Interviewer: The target is an Actinomycetes PqqD family protein of the HPr-rel-A system.

Target sequence: MTLRPRAQVTMTRADDGMVVLDERTGRYWQLNHSAAYMLERLVDGDTVDQVAEHVAASAGVDTADVRSDVDAFIGRLRHAGLIAE

Starting nanobody, numbered sequentially like the target: QVQLVESGGGSVQAGGSLRLSCAASGNNYIFFGRGWFRQGPGKEREGVASISRSGSRTYYTDSVKGRFTISQDNAKNTIYLQMNSLKPEDTAMYFCAGSDRPGMGGIDLSDFDYWGRGTQVTVSS

The predicted pose of the binder on its target:
Amino acid sequence: MTLRPRAQVTMTRADDGMVVLDERTGRYWQLNHSAAYMLERLVDGDTVDQVAEHVAASAGVDTADVRSDVDAFIGRLRHAGLIAE
Amino acid sequence: QVQLVESGGGSVQAGGSLRLSCAASGNNYIFFGRGWFRQGPGKEREGVASISRSGSRTYYTDSVKGRFTISQDNAKNTIYLQMNSLKPEDTAMYFCAGSDRPGMGGIDLSDFDYWGRGTQVTVSS
């Protein structure tokens, strides 16, 4: 699955992660380094499984647990109206 | 700069209940895990409960199992701790904590990256 931000959404790297701005509403979200990494990988075309496997291996944790958290993270972005359907 | 703000502390008689809340200032900061810690008089800070981003994994220290329940409202970027059957031993400053790391679980101090200033809970006999 390729995750696509909506056209009005701007993603800007910052010292402590990333700022995601919805230019239509003026609302923005602060993402930490982990969230920024995952969002960039998904936008670049990695699957949720690929991202979860990499993060889990890097952190020494269960892939299924990371997958669950990544799915919840994506769900939050969708509910915020940041992701194209 | 994200800040965690606890509320709902207070004084209660043994056997009573309290519900703590912890909201993140800047409401759009995304954490992967959240938790509650406490520090009693003359004691070290200890983990009480935690919950994963998805809500599917919860952890409790043994002394609170069956009495305390952690929950979350991700739309409000808020977690809660329902504390029932309170005992004098539960008297402590309670701290909210947040984690940057997806997939992490547990109630160890090293699992969490962000901390609130705390709210006092006092349980009288």
């Amino acid at each position: 699955m390729t995750l696509r931000p909506r056209a009005q959404v701007t993603m800007t790297r910052a010292d402590d992660g990333m700022v995601v701005l919805d230019e239509r509403t003026g609302r923005y979200w602060q993402l930490n380094h982990s969230a920024a990494y995952m969002l960039e990988r998904l936008v670049d075309g990695d699957t949720v499984d690929q991202v979860a496997e990499h993060v889990a291996a890097s952190a020494g944790v269960d892939t299924a647990d990371v997958r669950s958290d990544v799915d919840a993270f994506i769900g939050r972005l969708r509910h915020a109206g940041l992701i194209a359907e | 700069q994200v800040q965690l703000v606890e509320s709902g502390g207070g004084s209660v008689q043994a056997g009573g209940s309290l519900r703590l809340s912890c909201a993140a200032s800047g409401n759009n900061y995304i954490f992967f895990g959240r938790g509650w810690f406490r520090q009693g008089p003359g004691k070290e800070r200890e983990g009480v409960a935690s919950i994963s981003r998805s809500g599917s994994r919860t952890y409790y220290t043994d002394s609170v199992k069956g009495r305390f329940t952690i929950s979350q409202d991700n739309a409000k970027n808020t977690i809660y701790l329902q504390m029932n059957s309170l005992k004098p031993e539960d008297t402590a400053m309670y701290f909210c904590a947040g984690s940057d790391r997806p997939g992490m679980g547990g109630i160890d101090l090293s699992d969490f990256d962000y901390w609130g200033r705390g709210t006092q809970v006092t349980v009288s006999s």

Designer: All structures and outcomes here come from a prediction model, and real binding may differ.

Interviewer: In the first trial, what does R53->Y + S54->N + D100->L do to affinity?

Designer: It raises predicted affinity, making this the incumbent. In the binder's CDR2, R53 sat near the target's R76, another positive charge. Y53 rests against that arginine instead, plausibly relieving repulsion. N54 keeps the hydrogen bond to target S68, while L100 in CDR3 gives up a side-chain bond to target N32. The substitutions arrive together, so none gets sole credit.

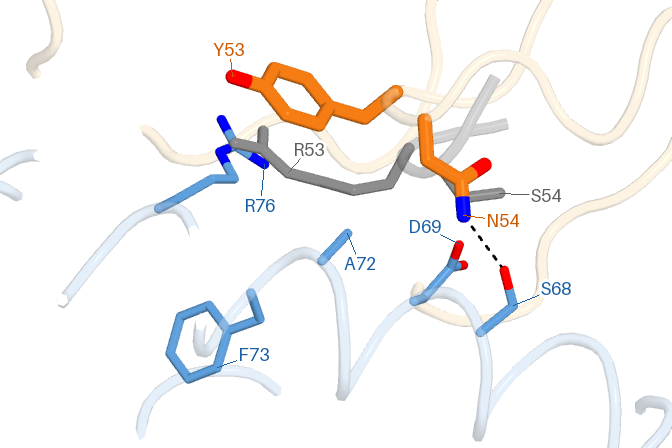
R53->Y and S54->N near target S68, A72 and R76, with old side chains gray, new ones orange and target residues blue. Throughout, dashed lines are the polar contacts of just the one model drawn; only those that persist from model to model count as bonds in the text.

Interviewer: Compared with the incumbent, does F31->Q + Y53->E + L100->Q improve binding?

Designer: No, predicted binding declines sharply. E53 forms a salt bridge with target R76, and Q100 adds hydrogen bonds to the target backbone. But the binder's CDR1 loosens: Q31 only grazes R76, I30 leaves it, and N28 loses its backbone pairing with target Q30. The new polar contacts apparently cannot compensate.

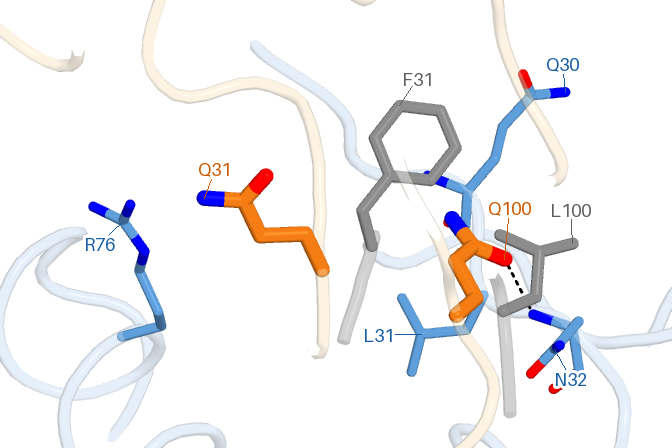
L100->Q and F31->Q with target Q30, N32 and R76.

Interviewer: Does Y29->L + Y53->L + N54->S hurt binding?

Designer: No, it is predicted to help, and all three carry forward. L53 lies against target A72, where Y53 leaned on R76, and a compact hydrophobic side chain may suit that helix face. L29 and S54 keep their predecessors' contacts with target Q30 and S68, and binder N28 regains a bond to the backbone of target Y28.

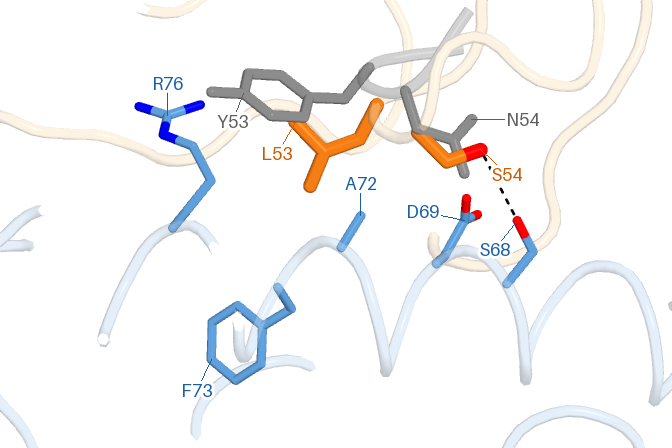
Y53->L and N54->S with target S68, A72 and R76.

Interviewer: Should L29->Y + F32->M + L53->A bind worse than the incumbent?

Designer: Yes, far worse in the model, which finds no reliable placement for it. The binder's F32 covered target A35, M38, D69 and F73, and L53 covered A72. Replacing the ring and shortening the leucine probably leaves this largely hydrophobic patch underfilled.

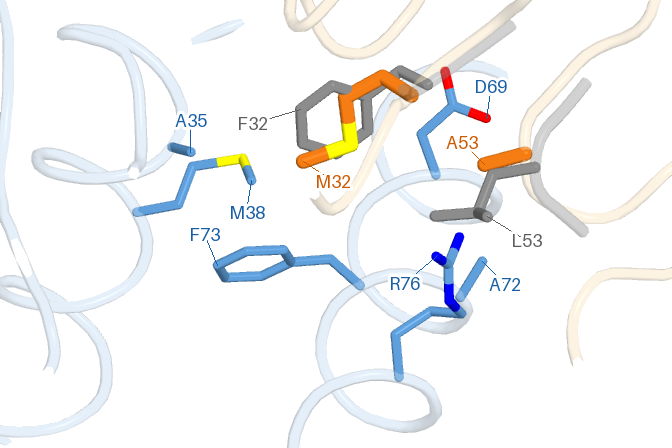
F32->M and L53->A with target A35, M38, A72 and F73.

Interviewer: If the binder carried N27->V + S56->N + G103->V, would binding get stronger?

Designer: No, it is expected to weaken greatly, and the docking becomes uncertain. In the incumbent, N27 hydrogen-bonds to target Y28, S56 to S68, and the G103 backbone to D69. Valine lacks asparagine's polar group and glycine's flexibility, so either valine could be responsible, as could N56.

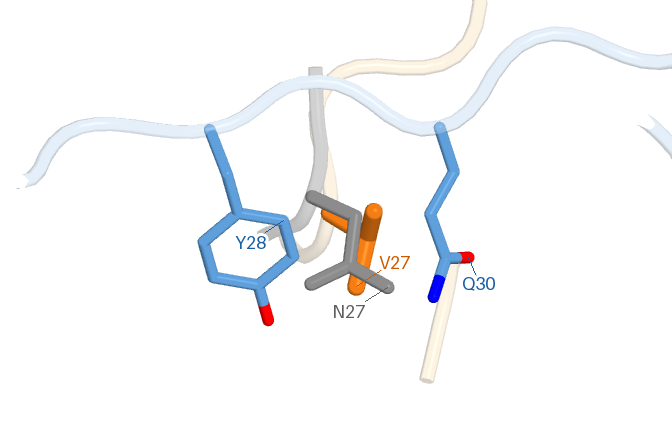
N27->V with target Y28 and Q30.

Interviewer: What does L29->N + L100->I do to affinity?

Designer: It leaves predicted affinity about where it was, so the incumbent stays. N29 gives up leucine's contact with target Q30, while I100 touches target N32 and H33 and shifts its backbone hydrogen bond from N32 to S34. Losses and gains may cancel.

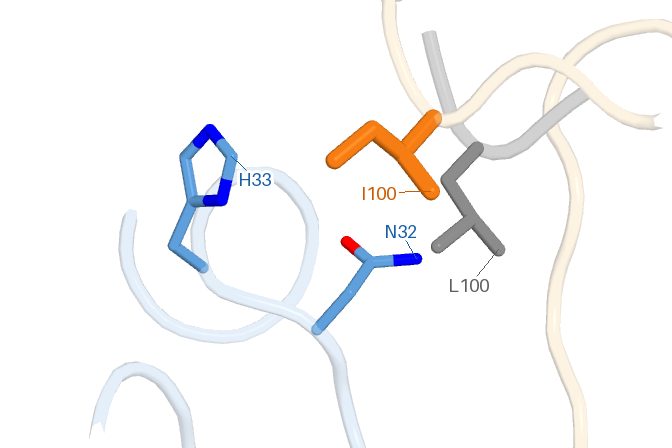
L100->I with target N32 and H33.

Interviewer: Does L29->Y + D111->N improve on the incumbent?

Designer: No, computed binding is on a par, and neither substitution is kept. Y29 sits against target Q30 as leucine did, and binder position 111 has no lasting target contact in either form. Position 29 seems to accept either side chain.

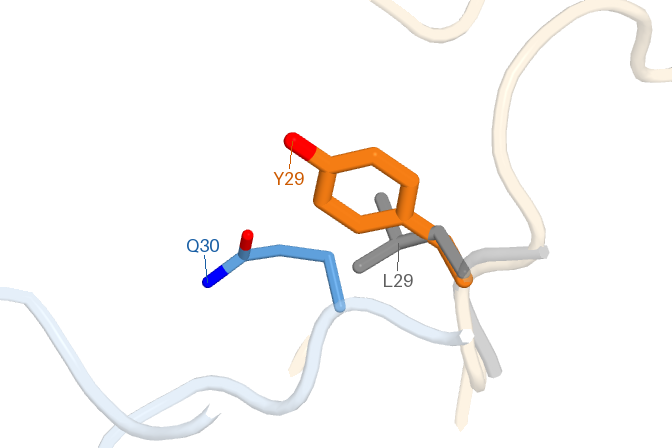
L29->Y with target Q30.

Interviewer: Does N27->D + S54->R + R57->Y hurt binding?

Designer: Yes, predicted binding suffers badly, with no dependable arrangement of the complex. The binder's R57 made salt bridges with D65 and D69 on the target helix, which tyrosine cannot replace. Meanwhile, a long arginine takes over from the serine bonded to target S68, and N27 beside target Y28 becomes charged. The lost bridges are a plausible cause, though not an isolated one.

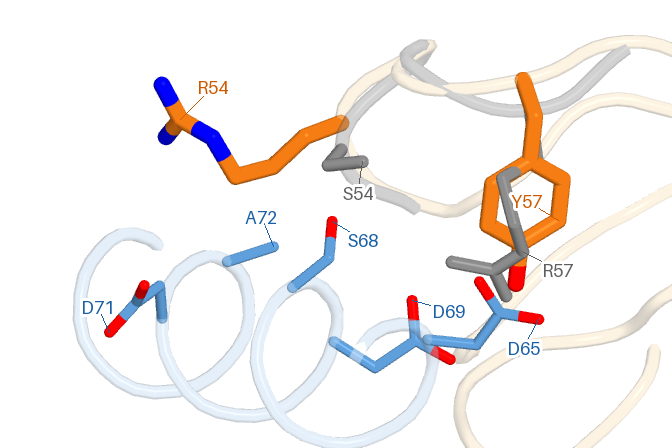
R57->Y and S54->R laid onto the earlier design's pose, with target D65, S68 and D69.

Interviewer: Should S54->F + S56->E + P102->E bind worse than the incumbent?

Designer: Yes, the prediction is much worse, and the model cannot settle on a binding mode. Both binder serines hydrogen-bonded to target S68, and P102 nestled against S34, M38 and V55. Glutamate there would put charge on a mostly nonpolar surface near the target's acidic helix, which is probably costly.

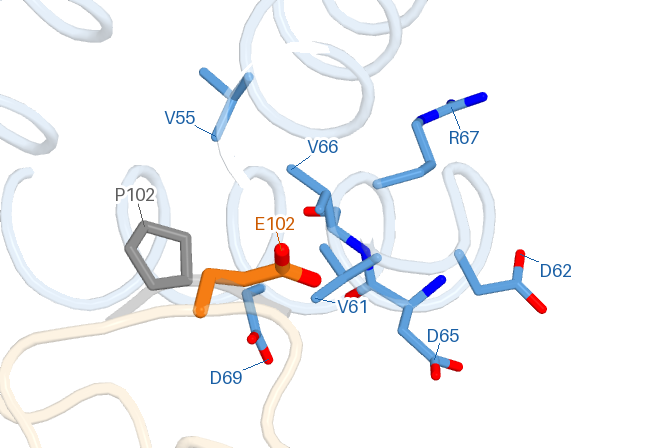
P102->E laid onto the earlier design's pose, with target V55, V61, D65 and D69.

Interviewer: With N28->Y + S54->A + P102->N, would binding get stronger?

Designer: No, it would weaken markedly in the model, leaving no trustworthy pose. The binder's N28 held the target strand, bonding to the backbones of Y28 and Q30 and touching W29. A bulky tyrosine may disturb that fit. A54 also lacks the hydroxyl that bonded to target S68, and N102 puts a polar group where proline met M38 and V55.

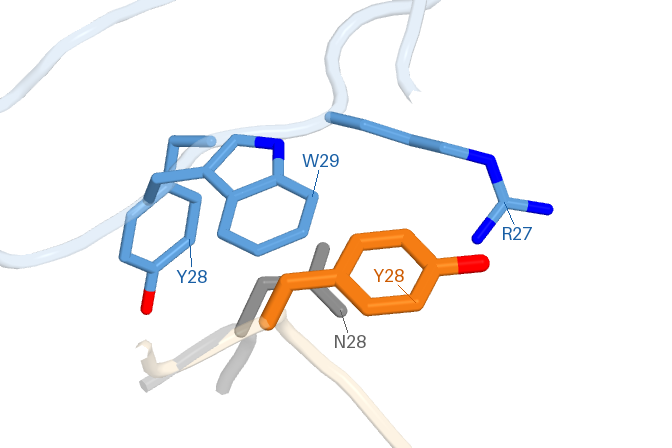
N28->Y with target R27, Y28 and W29.

Interviewer: What does L29->Y + L53->W + I107->L do to affinity?

Designer: It reduces predicted affinity greatly, even though Y29 adds hydrogen bonds to target Q30 and R76. W53 rests on R76 instead of A72, and binder S54 loses its bond to target S68. Binder position 107 makes no stable contact either way. Since Y29 was tolerated earlier, the suspect is tryptophan, whose bulk may displace CDR2.

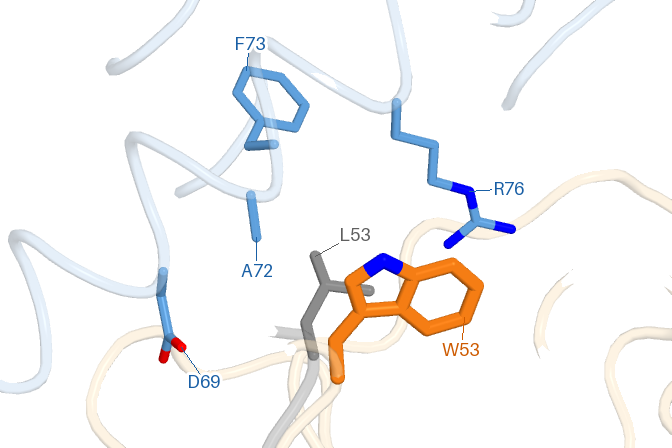
L53->W with target A72, F73 and R76.

Interviewer: Does L29->Y + R34->M + L100->D improve on the incumbent?

Designer: Yes, predicted binding improves, and this becomes the incumbent. D100 keeps the backbone bond to target N32 and restores a side-chain bond that leucine cannot make. Y29 still meets target Q30, and framework N74 gains a bond to R76. Binder position 34 has no consistent target contact before or after, so any benefit from methionine would be indirect, and cannot be separated from that of aspartate.

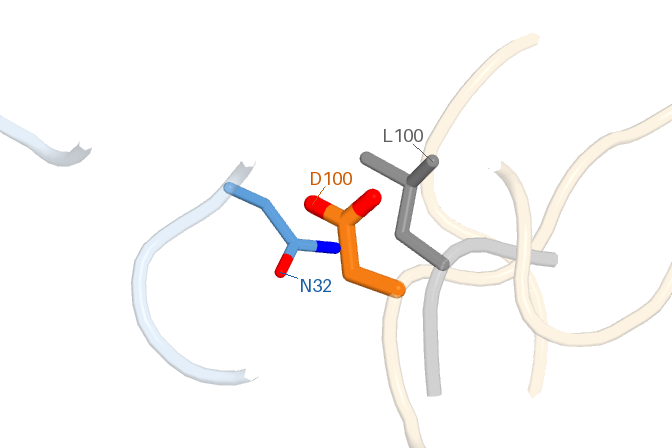
L100->D with target N32.

Interviewer: Does L53->T + S56->D + G103->P hurt binding?

Designer: Yes, it hurts predicted binding severely. T53 still reaches target A72 but loses F73, and D56 keeps the bond to S68. P103 touches target V61, D65 and V66, but glycine's backbone bond to D69 is gone, and proline has no amide hydrogen to offer. Neighbouring P102 also leaves target S34, suggesting that CDR3 is unseated.

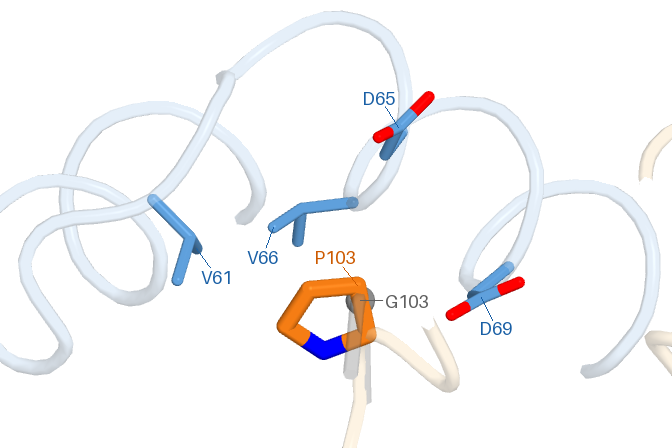
G103->P with target V61, D65, V66 and D69.

Interviewer: Should D100->N + G103->R bind worse than the incumbent?

Designer: Yes, it is expected to bind far worse, and no convincing complex emerges. D100 bonded to target N32, and G103 to D69. Arginine might seem a match for that acidic helix, but there may be no room for it. Position 100 has already accepted uncharged residues, which points more toward the loss of glycine.

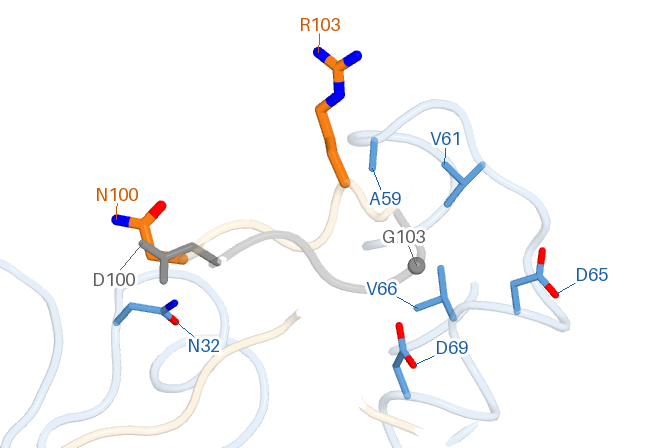
D100->N and G103->R with target N32, D65 and D69.

Interviewer: If the binder carried F32->Y + L53->R + D100->A, would binding get stronger?

Designer: No, the model has it weakening drastically, without a reliable pose. Y32 adds a hydroxyl where phenylalanine met target A35, M38 and F73. R53 replaces leucine's contact with A72 and F73 and would bring positive charge back near R76, while A100 cannot make a side-chain bond to N32. Each could contribute.

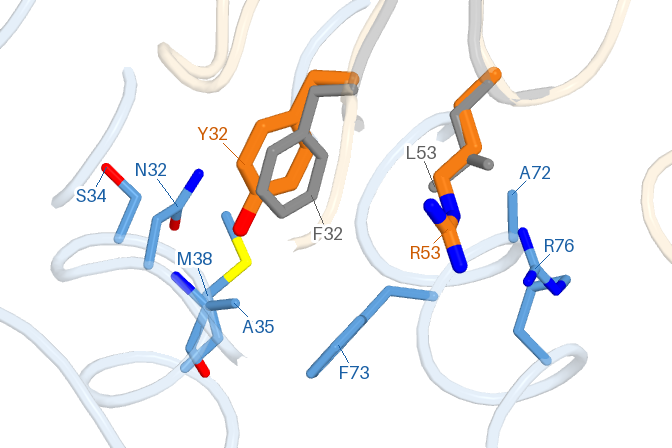
F32->Y and L53->R laid onto the earlier design's pose, with target A35, M38, F73 and R76.

Interviewer: What does D100->S + P102->E do to affinity?

Designer: It lowers predicted affinity a great deal. S100 only brushes target N32, losing aspartate's hydrogen bonds. E102 bonds to target S34, but its charged side chain lies against the nonpolar M38 and V55. CDR3 probably loses its grip at both positions.

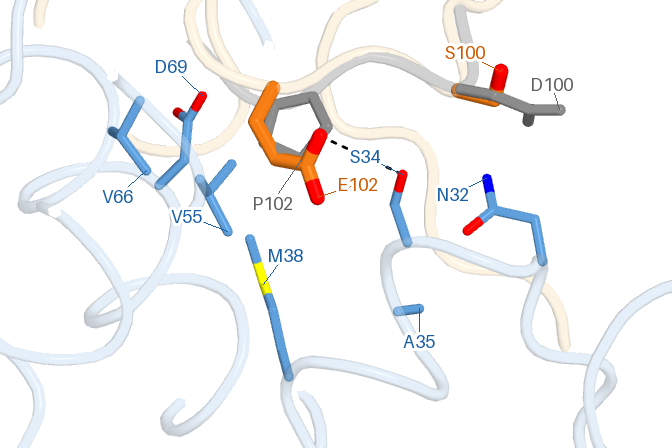
P102->E and D100->S with target N32, S34, M38 and V55.

Interviewer: Does N27->G + N28->D + G103->D improve on the incumbent?

Designer: No, computed binding declines steeply. D28 gains a salt bridge with target R27, but G27 no longer touches target Y28. D103 trades the backbone bond to target D69 for contact with A59, perhaps repelled by the acidic helix. CDR2 rearranges too: S54 switches from target S68 to D69, and S56 and R57 lose their hydrogen bonds to S68 and D65.

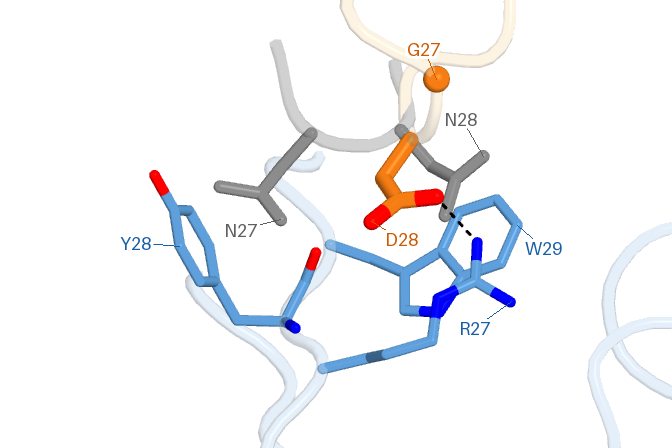
N28->D and N27->G with target R27, Y28 and W29.

Interviewer: Does L53->I + S56->L hurt binding?

Designer: No, it helps in the prediction, giving a new incumbent. I53 spans target D69, A72 and R76, where leucine touched A72 and F73, so its branched shape may fit the helix better. L56 hardly reaches target S68, and binder S54 also loses its bond there, but R57 picks one up and framework N77 bonds to R76. Neither substitution is tested alone.

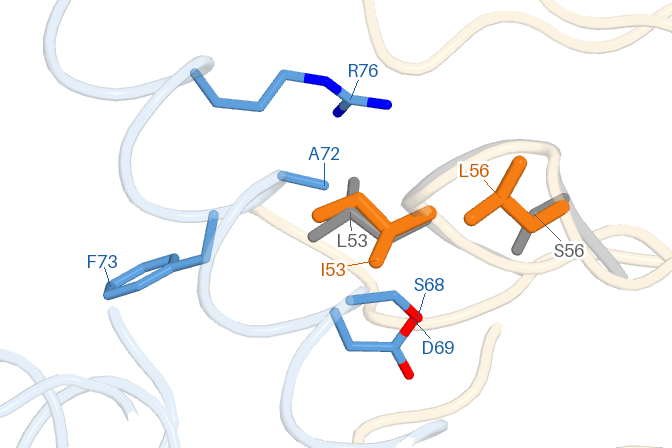
L53->I and S56->L with target S68, D69, A72 and R76.

Interviewer: Should N27->Y + Y29->L + G103->Q bind worse than the incumbent?

Designer: Yes, far worse by prediction. Binder position 27 has no persistent contact before or after, and L29 preserves the contact with target Q30. Q103 loses the backbone bond to target D69 and merely skims V61, V66 and D69, making the glycine substitution the likeliest cause.

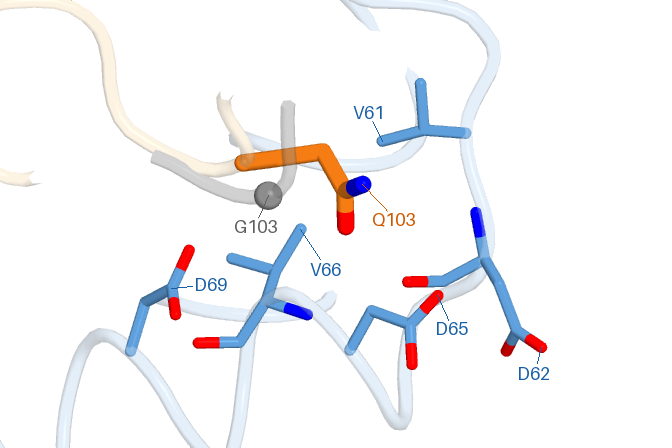
G103->Q with target V61, V66 and D69.

Interviewer: Which design is best overall?

Designer: The one from trial 18, which differs from the start by R34->M + R53->I + S56->L. It is predicted to bind far better, with a confidently modelled interface.

Its sequence is: QVQLVESGGGSVQAGGSLRLSCAASGNNYIFFGMGWFRQGPGKEREGVASISISGLRTYYTDSVKGRFTISQDNAKNTIYLQMNSLKPEDTAMYFCAGSDRPGMGGIDLSDFDYWGRGTQVTVSS

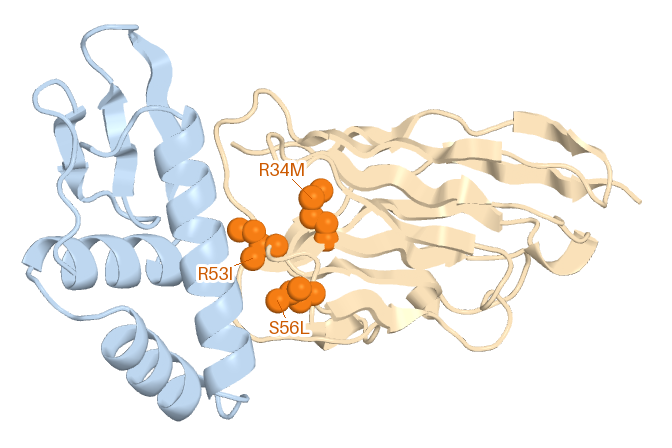
The whole final complex, with the target pale blue, the binder pale orange and side chains that differ from the start as orange spheres.

Interviewer: What does this target want from a binder?

Designer: The predictions favor a CDR1 that pairs with the target strand through N28 and covers its hydrophobic patch, with I30 on F73 and F32 on A35, M38 and F73. Binder position 29 accepts tyrosine or leucine.

In CDR2, they favor a medium-sized hydrophobic residue at 53, isoleucine or leucine, against target A72, and a positive R57 facing D65 and D69. Position 56 need not hydrogen-bond to the target. Framework N74 and N77 add bonds to target R76.

In CDR3, they favor D100 bonded to target N32, although leucine and isoleucine are workable, along with P102 against M38 and V55, and G103 with its backbone bonded to D69.

They disfavor charge, tryptophan or small residues at binder position 53, polar residues at 102, and every replacement tried for G103, though all of these came with other substitutions. A new salt bridge or hydrogen bond is no guarantee of better predicted binding when existing contacts are lost along the way.